# Side-chain replacements in a minibinder against FliW

The target was the flagellar assembly factor FliW from Spirochaetales.

Target sequence: MDSEVNTNEILSDGNKSVLHFPRGLYGFENHTDFILSESEYKPFMWLQSASEKSLSFLTVDPFLFFPDYELDVDDESIKDIGVKDASDVLVISIVTLSSKDNYTHITANLQGPLIINKNNKKGMQIVLPDPRWSTKHDLLQKNDSRSRTC

Starting binder sequence: MSREERIRRRFERRLRNFELEFKRQAEEQKEEVREEFGEEAAEIFEAFFEKLFEKYFLKLASEYLAFLKPRKVRFERGGGGRLRIFGEAYRNR

Predicted structure:
């Protein structure tokens, strides 16, 4: 069964969505409840800890920027969030601003995406073993210097 | 060069010019604050300017990102109990 999925389905009309991450996020395992909301910087969204307002992450739909991006995930790895059908799944990536060579870059963590079950609002962060995906993929450069230099 | 690549390069240049000028002004003003009000005031000023830079940088970047075409995302169950999630263009190759 094929389905179209994007983050707008979970945020309908700019509203918030409360998400539960049973294992938290890497480095923030004690934060399990987050609020996903629109940001003023489309297409970005905010993922904010429900218990610590100073802890927030900028996020994005990685398929919008990286058409070759793919996740190959073991069903056992994501069973804790109750995925029963591929159409239940929503993917977002954490975005950071980072400096390189005296310039600021907007990068997405493609190695550690967040996978969310749209039906029960549970999510988890996974680590992809595919070496094509790194933690700092530049959103603005059309460059394949990482995995296709033959 | 495609129209999309020309637009991308123009926005990339615009972002780099903004960053260079913003940071030059911020450093100059930070030094003026340090001289008049001391190091602690200069650090507070720097933190304010860093947040302001991030805000405007993201705003400019988002203007470019509005030119990106939407893509369909497909979900398939793979062999051996695996779930695959990928983009439509990848599927059509």
């Amino acid at each position: 069964m094929d389905s179209e999925v994007n983050t707008n389905e979970i945020l309908s009309d700019g509203n918030k969505s409360v998400l539960h991450f049973p294992r938290g996020l890497y480095g923030f395992e004690n934060h399990t409840d987050f609020i996903l909301s629109e940001s003023e910087y489309k297409p970005f969204m905010w993922l904010q800890s429900a218990s610590e307002k100073s802890l927030s992450f900028l996020t994005v739909d990685p398929f919008l920027f990286f058409p070759d991006y793919e996740l190959d995930v073991d069903d056992e790895s994501i069973k804790d969030i109750g995925v029963k059908d591929a159409s239940d799944v929503l993917v977002i990536s954490i975005v950071t601003l980072s400096s390189k060579d005296n310039y600021t870059h907007i990068t997405a963590n493609l190695q550690g995406p967040l996978i969310i079950n749209k039906n029960n609002k549970k999510g988890m962060q996974i680590v992809l073993p595919d070496p094509r995906w790194s933690t700092k993929h530049d959103l603005l450069q059309k460059n394949d210097s990482r995995s296709r230099t033959c | 060069m495609s129209r999309e690549e020309r637009i991308r390069r123009r926005f990339e240049r615009r972002l780099r010019n903004f960053e260079l000028e913003f940071k030059r002004q911020a450093e100059e003003q930070k030094e003026e604050v340090r001289e008049e009000f001391g190091e602690e005031a200069a650090e507070i000023f720097e933190a304010f300017f860093e947040k302001l830079f991030e805000k405007y940088f993201l705003k400019l970047a988002s203007e470019y990102l509005a030119f990106l075409k939407p893509r369909k995302v497909r979900f398939e169950r793979g062999g051996g109990g695996r779930l695959r999630i990928f983009g439509e263009a990848y599927r059509n190759r």

Every structure and effect described here was computed by a predictive model, not measured.

## Arginine 8 to lysine, phenylalanine 53 to valine, arginine 82 to lysine

Under these binder replacements, predicted binding was worse than for the starting design, which remained the baseline. Originally, binder Arg8 hydrogen-bonded to the backbone of target Leu140, Phe53 rested against target Thr104, and Arg82 formed a salt bridge with target Asp72. The mutant could not be placed reliably on the target, so its contacts offered no explanation.

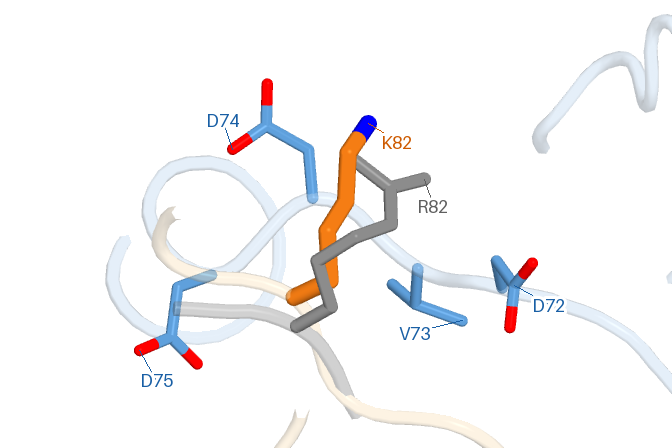
Binder arginine 82 to lysine, with the old side chain gray, the new one orange, and target Asp72, Val73, Asp74 and Asp75 blue. In every panel, a dashed line is a polar contact in that particular model; the text goes by what most predictions agree on, which may be fewer bonds.

## Glycine 81 to serine, arginine 93 to glutamate

The model's output for this pair was essentially unaltered binding, and the baseline stayed. Binder Ser81 kept glycine's backbone hydrogen bond with target Asp75, a bond that needs no particular side chain. Binder position 93, previously without a steady partner, now lay against the like-charged target Glu4, with no evident net cost.

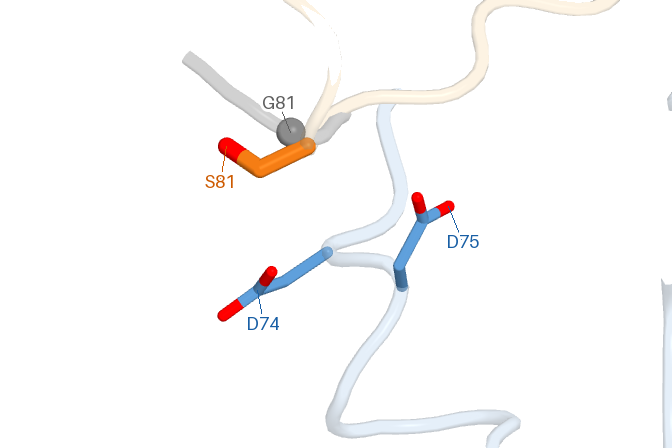
Binder glycine 81 to serine, beside target Asp74 and Asp75.

## Glutamate 4 to arginine, glutamate 12 to isoleucine

With these replacements, the binder was predicted to bind more tightly, and the mutant became the baseline. Binder position 4 made no lasting target contact in either form. Position 12 went from grazing target Gln141 to grazing target Leu140. Isoleucine may suit that nonpolar neighbour better, but such faint contacts did not explain the gain.

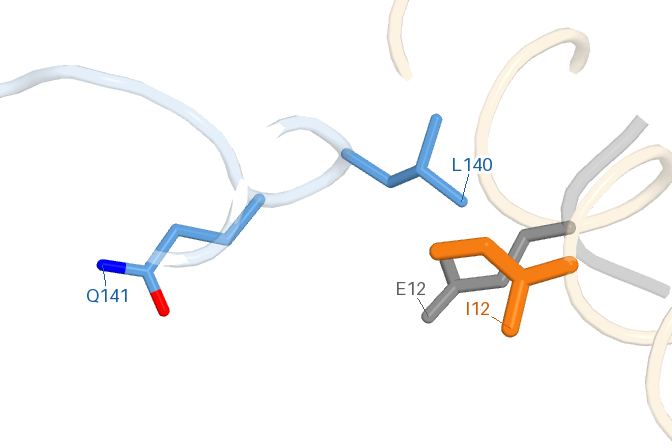
Binder glutamate 12 to isoleucine, near target Leu140 and Gln141.

## Lysine 59 to phenylalanine, arginine 82 to alanine

Under this pair, modelled binding was worse, and neither replacement was kept. Binder Phe59 lay against target Tyr41, as lysine had. Ala82 lost arginine's salt bridge and hydrogen bond to target Asp72, and neighbouring Gly81 lost its backbone bond to target Asp75. Removing a positive charge from this acidic stretch was the likelier cause.

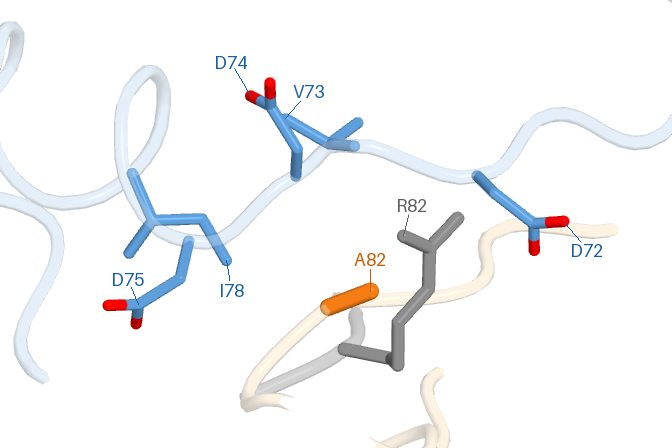
Binder arginine 82 to alanine, with target Asp72 through Asp75 and Ile78.

## Valine 73 to leucine, leucine 83 to isoleucine, glycine 87 to asparagine

For this mutant, the model returned about the same binding, so the baseline stood. Binder Leu73 retained valine's contact with target Phe63. Ile83 kept the backbone bond to target Val73 while its side-chain contacts moved from target Ala86 to Asp75 and Ile78. Binder Asn87 added a hydrogen bond to the backbone of target Pro67, without net benefit.

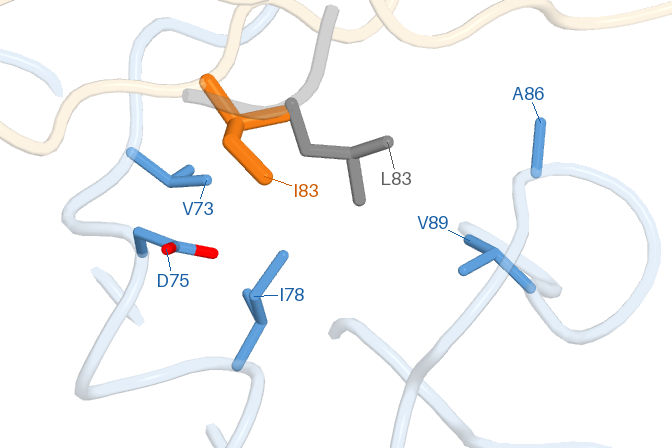
Binder leucine 83 to isoleucine, among target Val73, Asp75, Ile78 and Ala86.

## Glutamate 5 to alanine, valine 73 to isoleucine

With these replacements, the binder was expected to bind about as tightly, and neither was adopted. Binder Ala5 gave up only a glancing contact with target Lys142. Ile73 met target Phe63, as valine and leucine had, suggesting that this ring accepted several aliphatic partners.

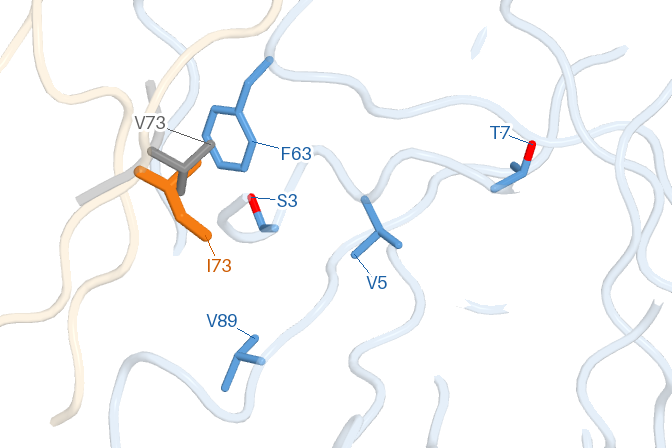
Binder valine 73 to isoleucine, near target Val5, Phe63 and Val89.

## Lysine 23 to arginine, phenylalanine 75 to leucine

Under these replacements, computed binding was better, and both entered the baseline. Binder position 23 only brushed target Thr104 before and after. Leu75 kept phenylalanine's contacts with target Ala86 and Val89 and exchanged target Ser87 for Asp85. Elsewhere, binder Val73 reached target Val89, and binder Arg8 reached target Lys142. The smaller leucine may have let its strand settle better, although it was not tested alone.

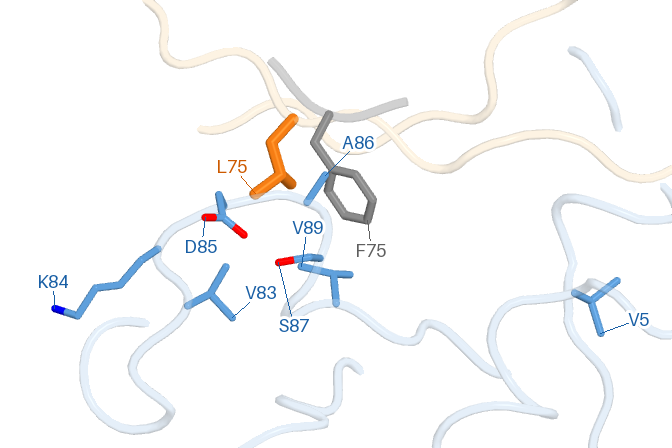
Binder phenylalanine 75 to leucine, beside target Asp85, Ala86, Ser87 and Val89.

## Arginine 23 to alanine, phenylalanine 53 to threonine, glutamate 54 to valine

The model's output for this trio was severely impaired binding, and the mutant was discarded. Binder Ala23 remained peripheral, and Val54 still touched target Leu97. Thr53, however, lost phenylalanine's contact with target Thr104. Binder Glu19 also lost a hydrogen bond to that residue, and binder Phe57 left target Leu97. A large ring at position 53 may have supported this whole cluster.

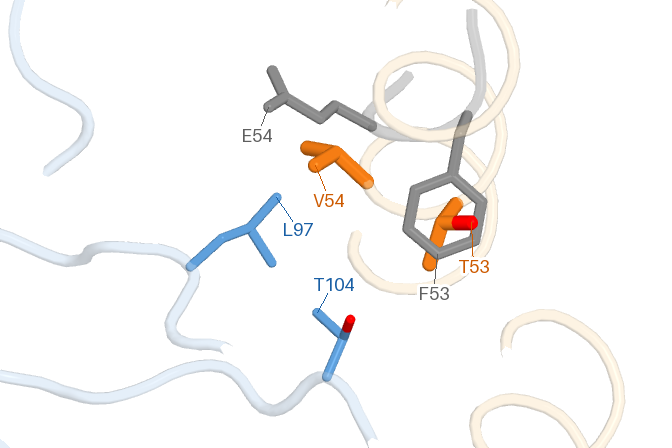
Binder glutamate 54 to valine and phenylalanine 53 to threonine, with target Leu97 and Thr104.

## Arginine 9 to serine, serine 62 to aspartate

With this pair, the binder was predicted to bind far less tightly, and the baseline was retained. Binder position 9 had no steady target contact either way. Ser62 had nestled against target Tyr41 and hydrogen-bonded to the backbone of target Lys42, whereas Asp62 merely skimmed that lysine. A carboxylate is costly to shield from water and cannot donate a hydrogen bond as a hydroxyl can, which plausibly made it a poor substitute.

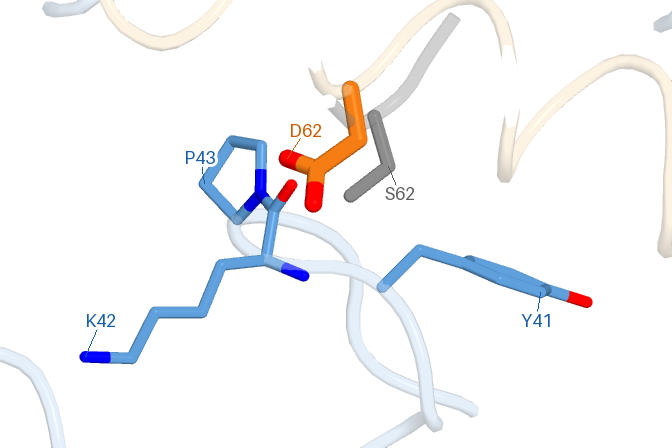
Binder serine 62 to aspartate, beside target Tyr41, Lys42 and Pro43.

## Leucine 65 to methionine, isoleucine 85 to arginine

Under these replacements, modelled binding was much worse, and both were dropped. Binder Met65 kept leucine's partners, target Pro43, Phe44, Phe65 and Leu140, and added Leu139. Binder Arg85 preserved the backbone bond with target Leu71 but lost isoleucine's packing there, lying against target Phe63 instead. A charge in these hydrophobic surroundings was the more probable problem.

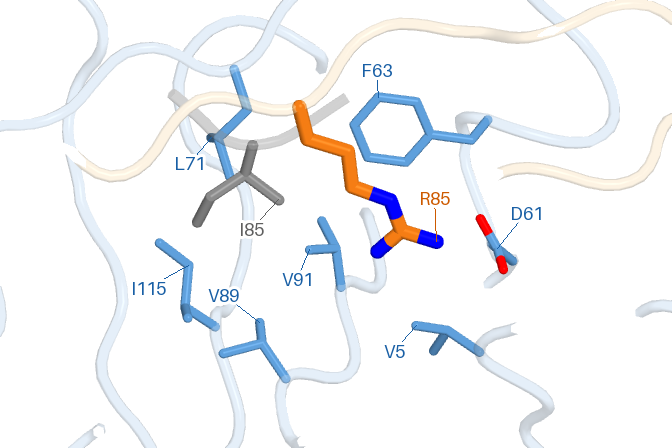
Binder isoleucine 85 to arginine, among target Phe63, Leu71, Val89 and Val91.

## Serine 62 to alanine, arginine 77 to leucine, arginine 84 to aspartate

For this mutant, the model reported greatly weakened binding, leaving the baseline unchanged. The binder adopted a different pose. Its Ala62 touched target Tyr41 and Phe44 but lacked serine's hydrogen bond. Binder Arg77 and Arg84 had formed salt bridges with target Asp75 and Glu70, respectively, and their successors found no steady partners. Any of these polar losses could have contributed.

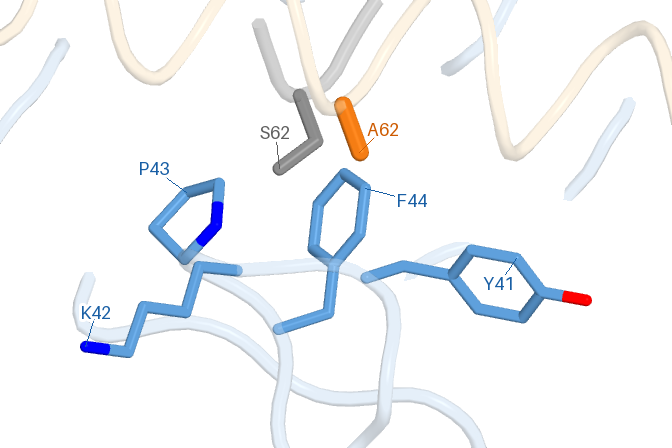
Binder serine 62 to alanine, with target Tyr41 through Phe44.

## Proline 70 to alanine, valine 73 to lysine

With these replacements, the binder was expected to bind much more weakly, and neither was carried forward. The pose shifted, and binder Ala70 made a backbone hydrogen bond with target Leu64, which proline had only grazed. Binder Lys73 abandoned valine's contacts with target Phe63 and Val89. Since leucine and isoleucine had been tolerated here, charge was a likely cause, although losing proline's rigidity may also have mattered.

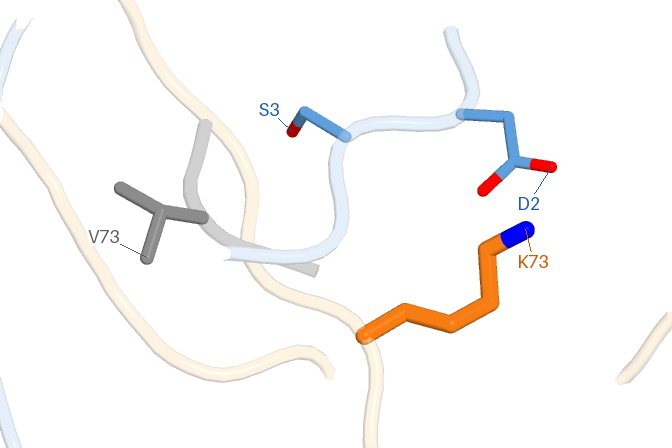
Binder valine 73 to lysine near target Asp2 and Ser3, with the old binder laid onto the new pose.

## Lysine 59 to glutamine, arginine 82 to lysine

Under this pair, predicted binding was essentially unaffected, and the baseline stayed. Binder Gln59 still lay against target Tyr41. Lys82 traded arginine's bonds to target Asp72 for a salt bridge with target Asp74. Either positive side chain therefore seemed adequate, hinting that the first mutant had suffered from its replacements at positions 8 or 53.

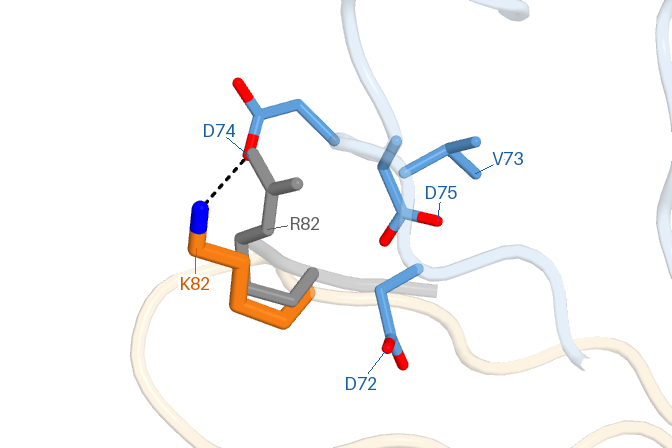
Binder arginine 82 to lysine, beside target Asp72 through Asp75.

## Phenylalanine 57 to glutamine, leucine 68 to tryptophan

The model's output here was sharply impaired binding, and the mutant was set aside. Binder Phe57 had spanned target Leu97, Thr104 and Ile106. Glutamine gained a hydrogen bond to the backbone of target Thr104 but lost Leu97. Binder Trp68 kept neither of leucine's contacts with target Leu64 and Phe65, perhaps because it was too bulky. Both replacements removed hydrophobic packing, so either could have been responsible.

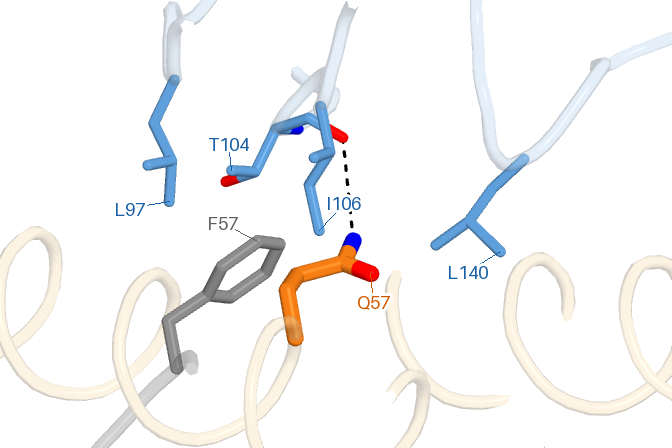
Binder phenylalanine 57 to glutamine, among target Leu97, Thr104, Ile106 and Leu140.

## Alanine 66 to arginine, valine 73 to leucine, leucine 83 to valine

With this trio, the binder was computed to bind more tightly, and the mutant became the baseline. Binder Arg66 reached target Lys42, which alanine had not; as both are positive, any benefit presumably came from packing. Binder Leu73 kept target Phe63 but lost Val89. Binder Val83 held the backbone bond to target Val73 and gained target Asp75 and Ile78. Similar replacements at 73 and 83 had appeared in a neutral mutant, which pointed toward Arg66 without isolating it.

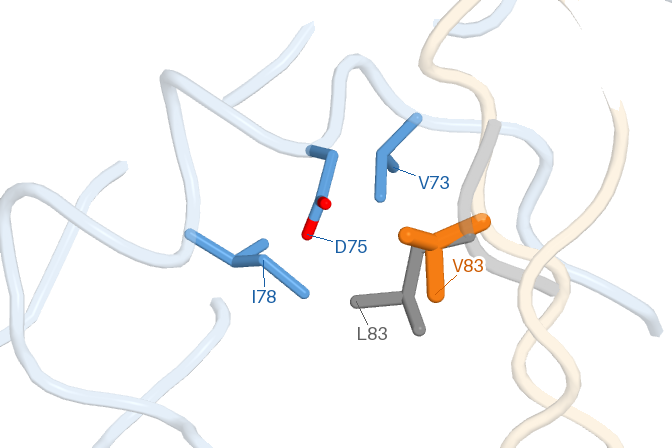
Binder leucine 83 to valine, with target Val73, Asp75 and Ile78.

## Glutamate 54 to glutamine, serine 62 to proline, arginine 84 to lysine

Under these replacements, modelled binding was far worse, and none was kept. Binder Gln54 still touched target Leu97, and Lys84 maintained the salt bridge with target Glu70. Binder Pro62 met target Pro43 and Phe44 but lost serine's contacts with target Tyr41 and Lys42. It was the likeliest cause, since proline lacks a hydroxyl and also tends to distort helices.

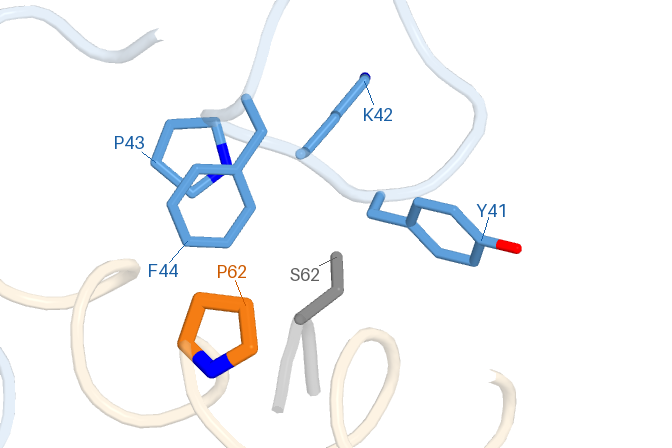
Binder serine 62 to proline, beside target Tyr41 through Phe44.

## Arginine 16 to glutamate, glycine 78 to methionine, tyrosine 90 to histidine

For this mutant, the model returned roughly unaltered binding, and the baseline stood. Binder Glu16 lay against target Tyr103 as arginine had, suggesting that this contact depended little on charge. Binder positions 78 and 90 had no steady target contacts before or after.

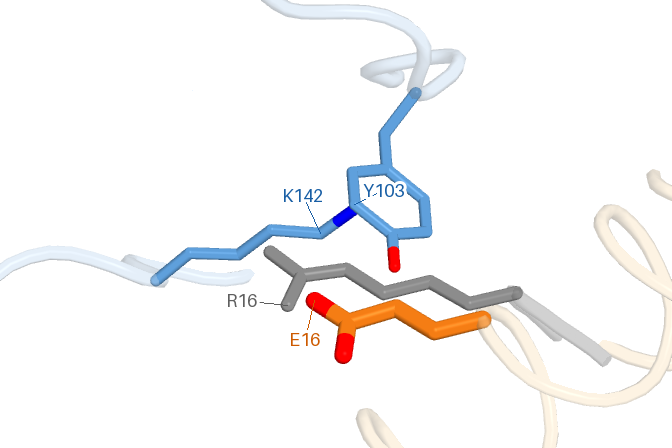
Binder arginine 16 to glutamate, near target Tyr103 and Lys142.

## The final design

The best design was the baseline reached with alanine 66 to arginine, valine 73 to leucine and leucine 83 to valine. It also carried Arg4, Ile12, Arg23 and Leu75, and its predicted binding was far better than at the start, with a confidently modelled interface.

Final binder sequence: MSRRERIRRRFIRRLRNFELEFRRQAEEQKEEVREEFGEEAAEIFEAFFEKLFEKYFLKLASEYLRFLKPRKLRLERGGGGRVRIFGEAYRNR

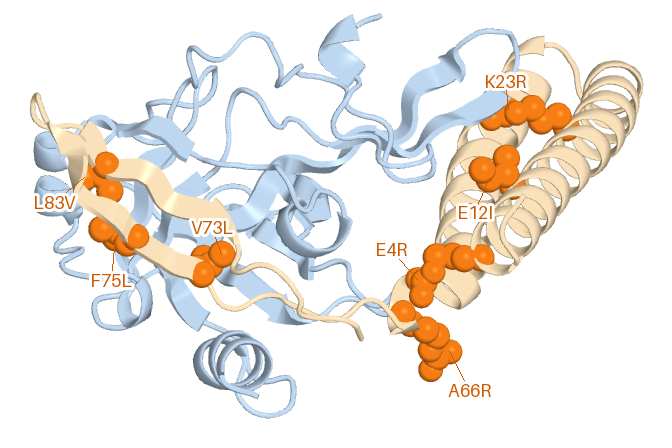
The final complex, with the target pale blue, the binder pale orange, and side chains that differ from the start as orange spheres.

## What the predictions favored against FliW

Because replacements always came in groups, these preferences remained inferences.

Along the binder's second helix and the following loop, the predictions favored hydrophobic side chains: Phe53, Phe57 and Leu58 around target Leu97, Thr104 and Ile106, and Leu65 and Leu68 against target Phe65. They also favored serine at binder position 62, small and able to hydrogen-bond to the backbone of target Lys42. Every mutant lacking it fared far worse. On the first helix, binder Arg8 and Glu19 supplied hydrogen bonds to target Leu140 and Thr104.

In the binder's strand region, the favored arrangement paired the backbone at positions 81, 83 and 85 with target Asp75, Val73 and Leu71. Aliphatic side chains suited binder positions 73, 75, 83 and 85, while positive ones at 77, 82 and 84 complemented the target's acidic stretch from Glu70 to Asp75.

The predictions argued against charge at binder positions 73 and 85, smaller or polar substitutes for the rings at 53 and 57, a bulky ring at 68, and removing either the hydroxyl at 62 or the positive charges facing the target's acidic edge.